The target is an imm11 family protein from Flavobacteriales.

Target sequence: MKYYFLKHIINEGDIYIPFEYGDSITLLRDNKDSKLKKIPFVGKKETDYYAVTGHVISNHFKTFLELNTIPNIEFIPITFENKKKEELKAYAIKFTTTEDCIDPEKSDVVILLDTIREINKISFKKDFNMKFFLIKGYDYEIVVDNDMKEAMEKSNLKGISFTVIDENYKF

Starting nanobody, numbered sequentially along its chain: QVQLQESGGGLVQPGGSLRLSCAASGDISSYYDLGWYRQSPGKQRELVATITRRGIIYHVYSVKGRFTISRENAKNAWYLQMNSLKPEDTGVYYCHAVDSDGDFSWGQGTQVTVSS

Predicted complex (target, then binder):
């Protein structure tokens, strides 16, 4: 089974949410004391992936995920605003679980306090099989399997790319 | 819009270290995000690390624990300390800045080559 990191790609002029506001996004997603005013976006060209922090996506990407029946995710609507008071209506993906999916015997990672501190090599547990998930201890980059990668490519989602994760991959 | 210039690239053996610097032509203290990207042969330019105005840091998985980004607003500069370098880190490294108006600036790039 091949897995891939879903990469956020920002080309010239693309809309994205500055990393500065990552904590604000996660507060809103988690419905915590989040009486935040307006979170800004920058750029002009719409894509389908707007922020890796909080996993902020377009309605197009949300609809794709709904049609593919992904377990253990929820979509939290968030409206962003630029300096011209134009609105961007988007969704943060809330993962209700993270996956203990790495084979500790075949992987080379440094873990401290339940957080992955360094990744030299990733091997997945033999019976692990999910299409769209977060690795426990590393919740920045979404992981997809090959079928999901191909489905995303066929849906022409913009602002993403894929980096293969296999036992021969070196950083 | 500021102009950005990278320095500190070069040829290094696996396990070695390099320190990249980005010098900006103007005041960066209000910029939302300051970053480093890299482009390996045959690939798209990808984020390596970013540091926000408040000092929040994000690193991609492949460099987490090995690379450290920092900023010096007083010098209009930011840095990428690269330790434990691997051949897969080879590429052209670009500094990147997003100002408070949402405008992007890129440097010209500096080559990093890690080979045994």
């Amino acid at each position: 089974m091949k897995y891939y990191f879903l990469k956020h790609i920002i080309n010239e002029g693309d809309i994205y949410i500055p990393f500065e506001y990552g904590d604000s996004i996660t507060l809103l997603r988690d419905n915590k004391d989040s009486k935040l005013k307006k979170i800004p976006f920058v750029g002009k060209k719409e894509t389908d992936y707007y922020a890796v922090t909080g996993h902020v996506i377009s309605n197009h990407f949300k609809t794709f995920l709904e049609l593919n029946t992904i377990p253990n995710i929820e979509f939290i609507p968030i409206t962003f605003e630029n300096k011209k008071k134009e609105e961007l209506k988007a969704y943060a993906i809330k993962f209700t679980t993270t996956e203990d999916c790495i084979d500790p015997e075949k992987s080379d990672v440094v873990i401290l306090l339940d957080t992955i501190r360094e990744i030299n090599k990733i091997s997945f547990k033999k019976d692990f099989n999910m299409k769209f998930f977060l690795i426990k201890g590393y919740d920045y980059e979404i992981v997809v399997d090959n079928d999901m990668k191909e489905a995303m490519e066929k849906s022409n989602l913009k602002g993403i790319s894929f980096t293969v994760i296999d036992e021969n991959y070196k950083f | 819009q500021v102009q950005l210039q990278e320095s500190g690239g070069g040829l290094v053996q696996p396990g070695g270290s390099l320190r990249l610097s980005c010098a900006a032509s103007g005041d960066i203290s209000s910029y939302y995000d300051l970053g480093w990207y890299r482009q390996s042969p045959g690939k798209q330019r990808e984020l390596v690390a970013t540091i926000t105005r408040r000092g929040i840091i994000y690193h991609v998985y492949s460099v987490k624990g090995r690379f450290t980004i920092s900023r010096e607003n007083a010098k209009n500069a930011w840095y990428l300390q690269m330790n434990s370098l691997k051949p897969e880190d080879t590429g052209v490294y670009y500094c990147h800045a997003v100002d408070s108006d949402g405008d992007f600036s890129w440097g010209q790039g500096t080559q990093v080559t890690v080979s045994s």

All structures and binding changes described here are computed, not measured.

## Mutant 1: T50V and G102W

Swapping T50V in CDR2 and G102W in CDR3 gives a predicted gain in binding. Val50 rests against the target's Phe19, as threonine does. Gly102 only grazes target Val42, whereas Trp102 covers Pro40, Val42, Asn82 and Lys83. That added surface plausibly outweighs the loss of binder Tyr32's contact with target Pro18 and binder Asp101's salt bridge to Lys83, though the two swaps cannot be separated. This mutant becomes the current lead.

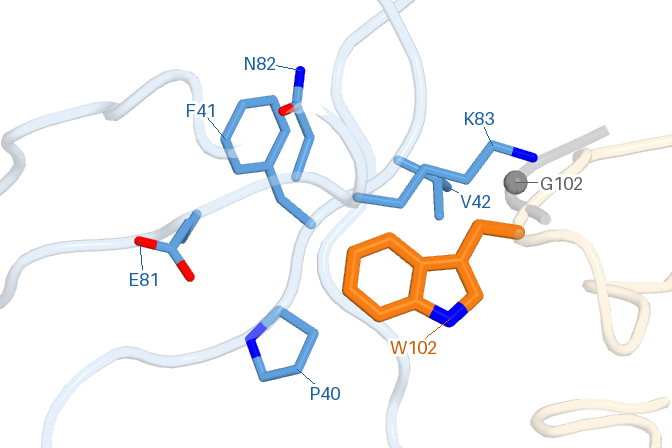
G102W, with the old residue in gray, the new in orange, and target residues including Pro40, Val42 and Lys83 in blue. In every panel, a dashed line is a polar contact in that particular model; the description keeps to bonds found in a majority of the models.

## Mutant 2: R54Y and Y58N

With R54Y and Y58N, both in CDR2, the nanobody is predicted to bind far worse. In the current lead, Arg54 forms a salt bridge with target Glu20 and Tyr58 lies against target Phe19. The swaps remove a positive charge and an aromatic contact, and either could matter. The mutant cannot be placed reliably on the target, and both swaps are dropped.

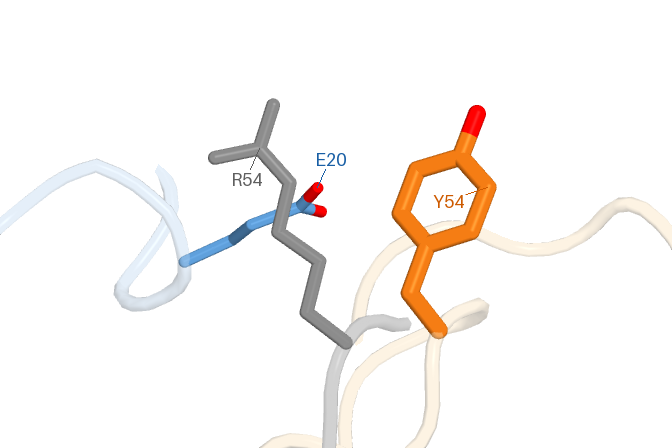
R54Y beside target Glu20.

## Mutant 3: D33Y

D33Y in CDR1 brings a large predicted loss. The binder's Asp33 touches target Tyr16, Pro18 and Phe19, and hydrogen-bonds to Tyr16 and the backbone of Phe19 and Glu20. A bulky phenol probably cannot fit where this short carboxylate sits, although there is no trustworthy model of the new complex. Asp33 stays.

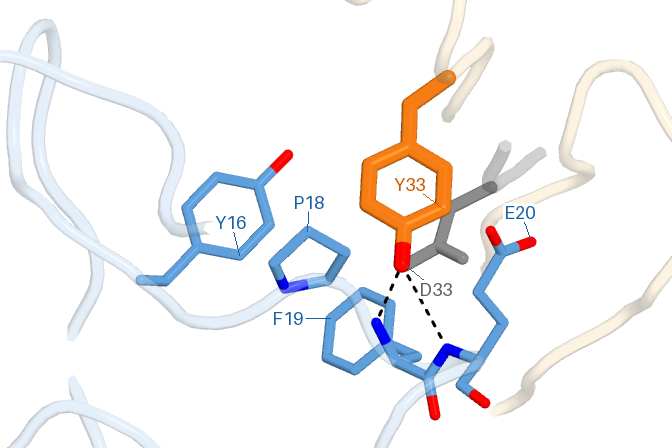
D33Y with target Tyr16, Pro18, Phe19 and Glu20.

## Mutant 4: Y32R and R54Y

When Y32R in CDR1 accompanies R54Y, predicted affinity is much lower. The binder gives up Tyr32's ring against target Glu20 and Tyr21, along with Arg54's salt bridge, and no dependable binding arrangement emerges. R54Y is suspect because it appears in two large losses, but each includes another swap. The current lead is unchanged.

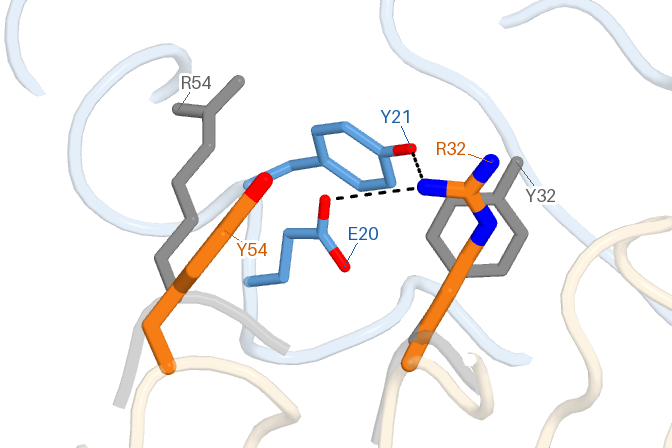
Y32R and R54Y near target Glu20 and Tyr21.

## Mutant 5: Y32H

Y32H alone makes a better predicted binder. Like tyrosine, His32 leans on target Glu20, but it meets Tyr21 with a hydrogen bond in place of packing. A compact polar ring seems to suit this spot. Elsewhere, binder Tyr61 picks up target Phe5 and Ile119, binder Trp102 trades Asn82 for Tyr21, and Glu20 loses a hydrogen bond from binder Thr52 and packing from Arg54. His32 is carried forward.

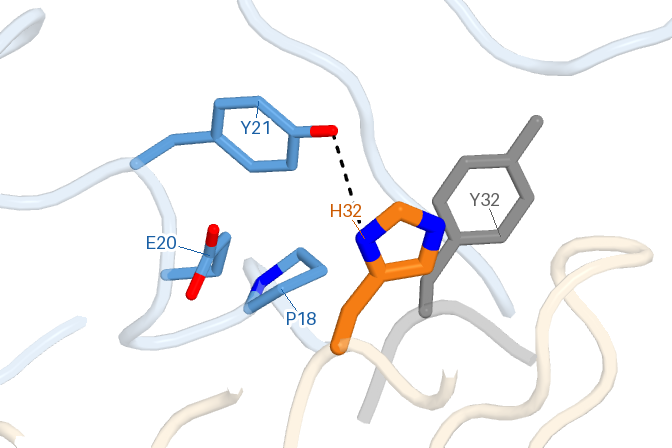
Y32H with target Pro18, Glu20 and Tyr21.

## Mutant 6: Y58L

The CDR2 mutant Y58L is predicted to bind worse. Tyr58 contacts the target's Phe19, Val52 and Tyr140, while leucine reaches only the two aromatic residues. Binder Val60 gains Tyr140, and binder Tyr61 leaves target Phe5. The longer, flat ring likely covers this patch better, and Tyr58 is retained.

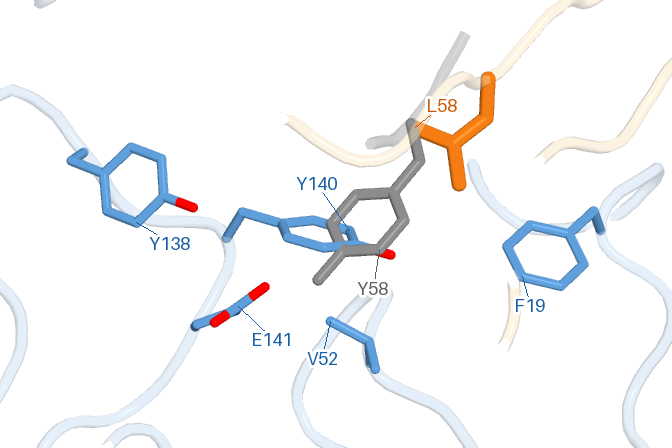
Y58L among target residues including Phe19, Val52 and Tyr140.

## Mutant 7: D33S

D33S lowers predicted affinity sharply, leaving no reliable model of the complex. Serine is small, so crowding is an unlikely cause. More probably, one short hydroxyl cannot replace the carboxylate's hydrogen bonds to target Tyr16 and the backbone of Phe19 and Glu20. The current lead keeps aspartate.

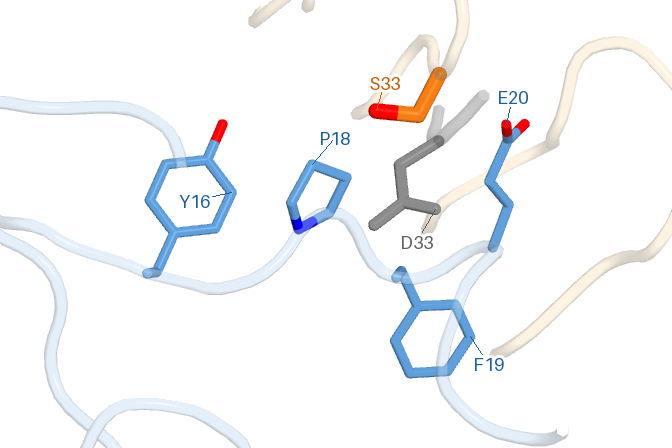
D33S beside target Tyr16, Pro18, Phe19 and Glu20.

## Mutant 8: V98A

V98A in CDR3 leaves predicted binding about the same. Both side chains touch target Tyr16, but the nanobody shifts. Its His32 gains packing with target Pro18 and Tyr21, and its Tyr61 hydrogen-bonds to the backbone of target Arg117 while losing Phe5. Its Trp102 also loses Tyr21 and Pro40. These changes may roughly cancel, and the swap is not adopted.

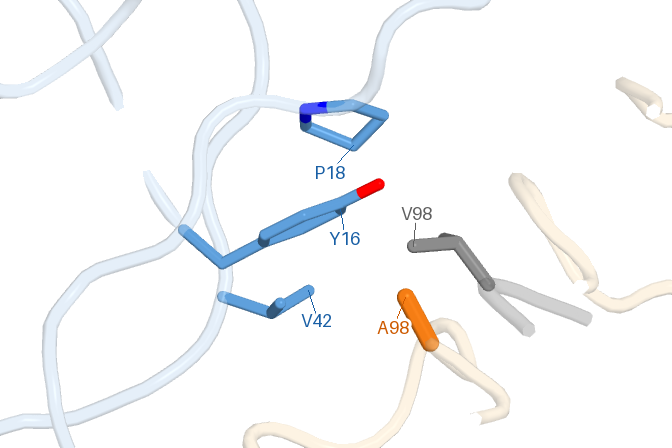
V98A with target Tyr16, Pro18 and Val42.

## Mutant 9: F104L

With F104L in CDR3, predicted affinity is higher. Phe104 contacts target Ile10, Tyr16 and Val42, whereas Leu104 keeps only Tyr16, so the contacts do not explain the gain. A smaller hydrophobic side chain may simply fit more easily. Leu104 joins the current lead.

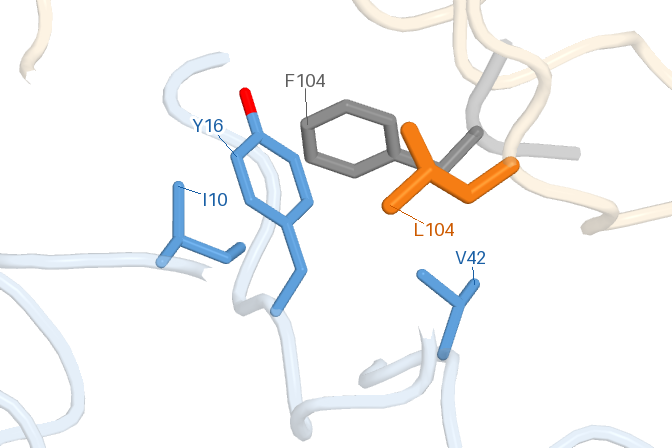
F104L near target Ile10, Tyr16 and Val42.

## Mutant 10: W102V

W102V yields a much poorer predicted binder. The indole spans target Tyr21, Pro40 and Val42, but valine scarcely reaches Val42. Binder Arg53, Tyr61 and Asp101 also lose interactions with target Glu20, Ile119 and Lys83, respectively. This single swap shows that Trp102 matters, probably because the largely nonpolar patch needs a broad side chain. Tryptophan stays.

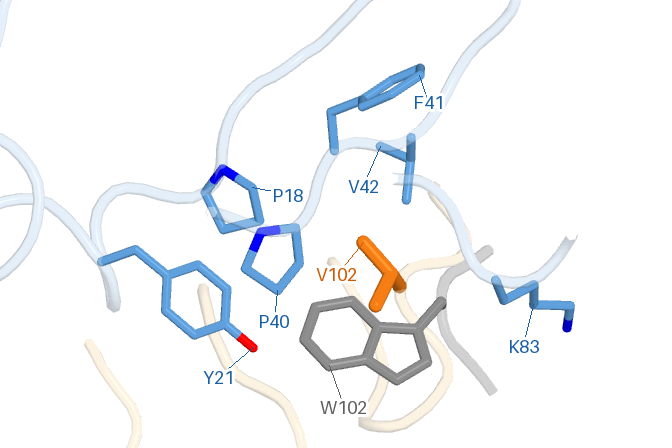
W102V with target residues including Tyr21, Pro40 and Val42.

## Mutant 11: V50P and L104Y

Together, V50P and L104Y produce a predicted loss. Pro50 still meets target Phe19. Tyr104 keeps target Tyr16, adds Gly13 and Val42, and hydrogen-bonds to the backbone of Gly13 and Asp14. However, binder Trp106 comes off target Ile10, and binder Arg53 stops packing against Glu20. Proline may strain the backbone, or the larger ring may displace its neighbours. Neither swap is kept.

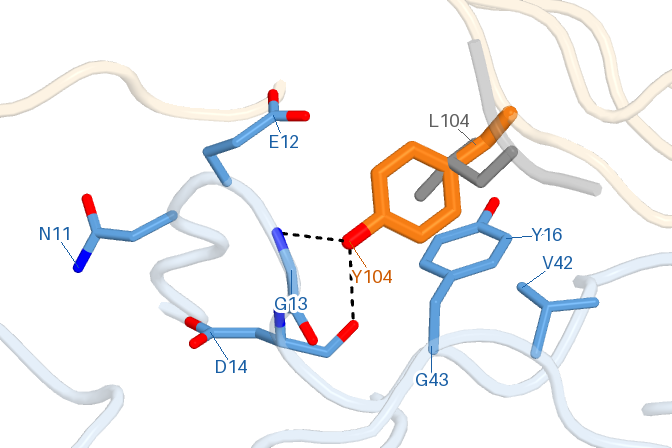
L104Y among target residues including Gly13, Asp14, Tyr16 and Val42.

## Mutant 12: T52V and I56Q

Carrying T52V and I56Q in CDR2, the nanobody is predicted to bind better. Its Val52 sits against target Phe19 and Glu20, as threonine does, and Gln56, like isoleucine, only brushes target Asp23. Framework Glu88 gains a contact with target Lys170. Valine may suit the Phe19 ring and glutamine an exposed edge, but the contacts offer little explanation. Both swaps enter the current lead.

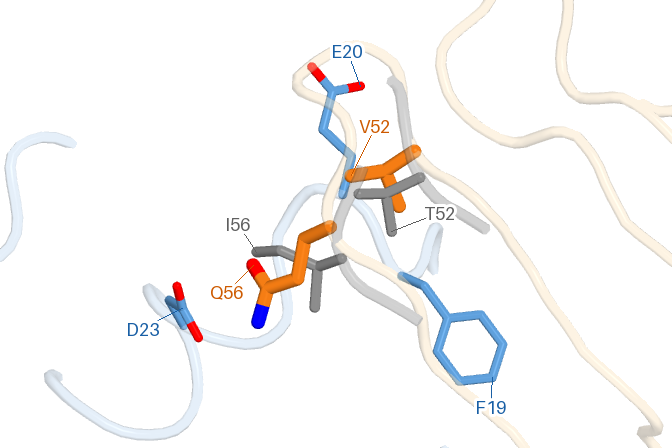
T52V and I56Q with target Phe19, Glu20 and Asp23.

## Mutant 13: D101F

D101F in CDR3 makes a poorer predicted binder. The position's backbone hydrogen bond to target Lys83 survives, so the cost appears indirect. Binder Tyr61 and His96 lose hydrogen bonds to target Ile119 and Tyr16, respectively, the Glu88 contact disappears, and binder Lys64 approaches the target's similarly charged Arg117. Asp101 remains.

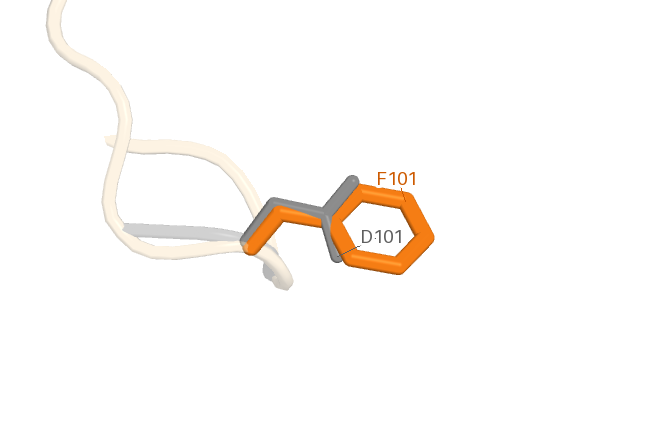
D101F, with no target residue near enough to draw.

## Mutant 14: D33V

For D33V, the predicted loss is large, and the mutant has no credible docked arrangement. Valine is close to aspartate in size, but its side chain cannot hydrogen-bond to target Tyr16 or the nearby backbone. With the tyrosine and serine results, this suggests that the site needs the carboxylate itself. The swap is discarded.

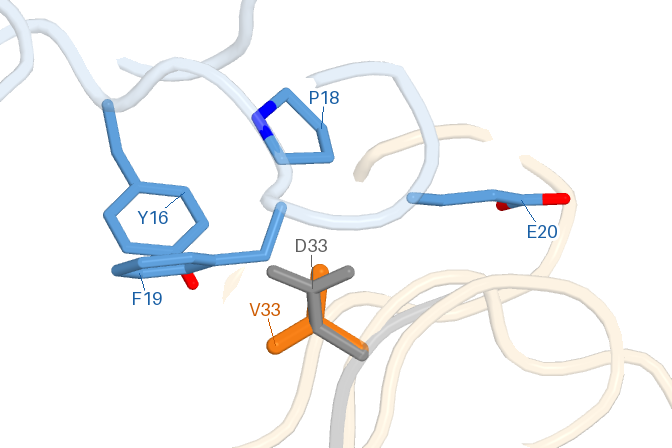
D33V laid onto the earlier design's pose, with target Tyr16, Pro18, Phe19 and Glu20.

## Mutant 15: Q56D and L104W

Combining Q56D with L104W makes predicted affinity far lower. Asp56 places a negative charge near target Asp23. Trp104 leaves target Tyr16 for Glu12, Gly13, Asp14, Val42 and Gly43, while binder Tyr58 and His96 lose their hydrogen bonds to the Phe19 backbone and Tyr16. Repulsion, excess bulk or both could be responsible, and the current lead stands.

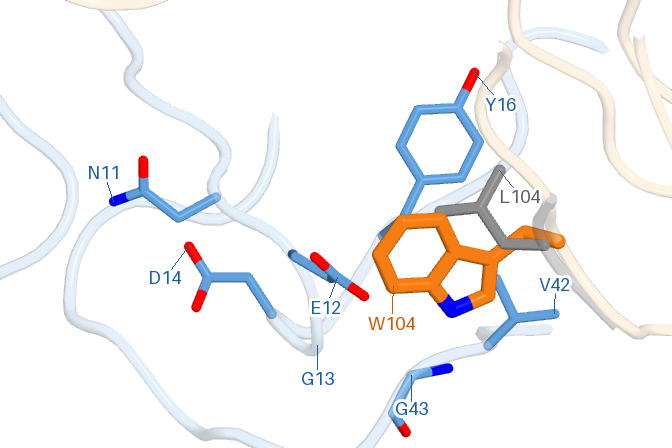
L104W among target residues including Glu12, Gly13, Asp14, Tyr16 and Val42.

## What the predictions favor

The best design is mutant 12, which carries Y32H, T50V, T52V, I56Q, G102W and F104L. It is predicted to bind far better than the starting nanobody, with a confidently modelled interface.

Final sequence: QVQLQESGGGLVQPGGSLRLSCAASGDISSYHDLGWYRQSPGKQRELVAVIVRRGQIYHVYSVKGRFTISRENAKNAWYLQMNSLKPEDTGVYYCHAVDSDWDLSWGQGTQVTVSS

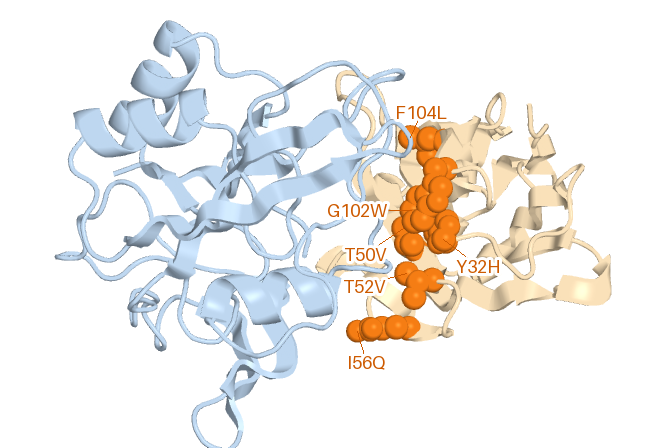
The final complex, with the target pale blue, the binder pale orange, and side chains that differ from the start as orange spheres.

The predictions favor a binder built around the target loop from Tyr16 to Tyr21. Binder Asp33 supplies the central hydrogen bonds, while Leu47, Val50, Val52 and Tyr58 surround target Phe19 with nonpolar surface. Target Glu20 meets the small polar ring of binder His32 and the positive charge of Arg53. In CDR3, the broad ring of Trp102 covers target Tyr21, Pro40 and Val42, and the more modest Leu104 suits the space beside Tyr16. Framework Tyr61 extends the interface to target Ile119, Tyr138 and Phe171. Binder position 98 tolerates valine or alanine.

The predictions argue against replacing Asp33, exchanging Trp102 or Tyr58 for smaller aliphatic residues, or putting phenylalanine at 101. Aromatic rings at 104 also look unfavorable, although only phenylalanine is compared in isolation. Proline at 50, tyrosine at 54 and a negative charge at 56 deserve caution, with the caveat that each appears only alongside another swap.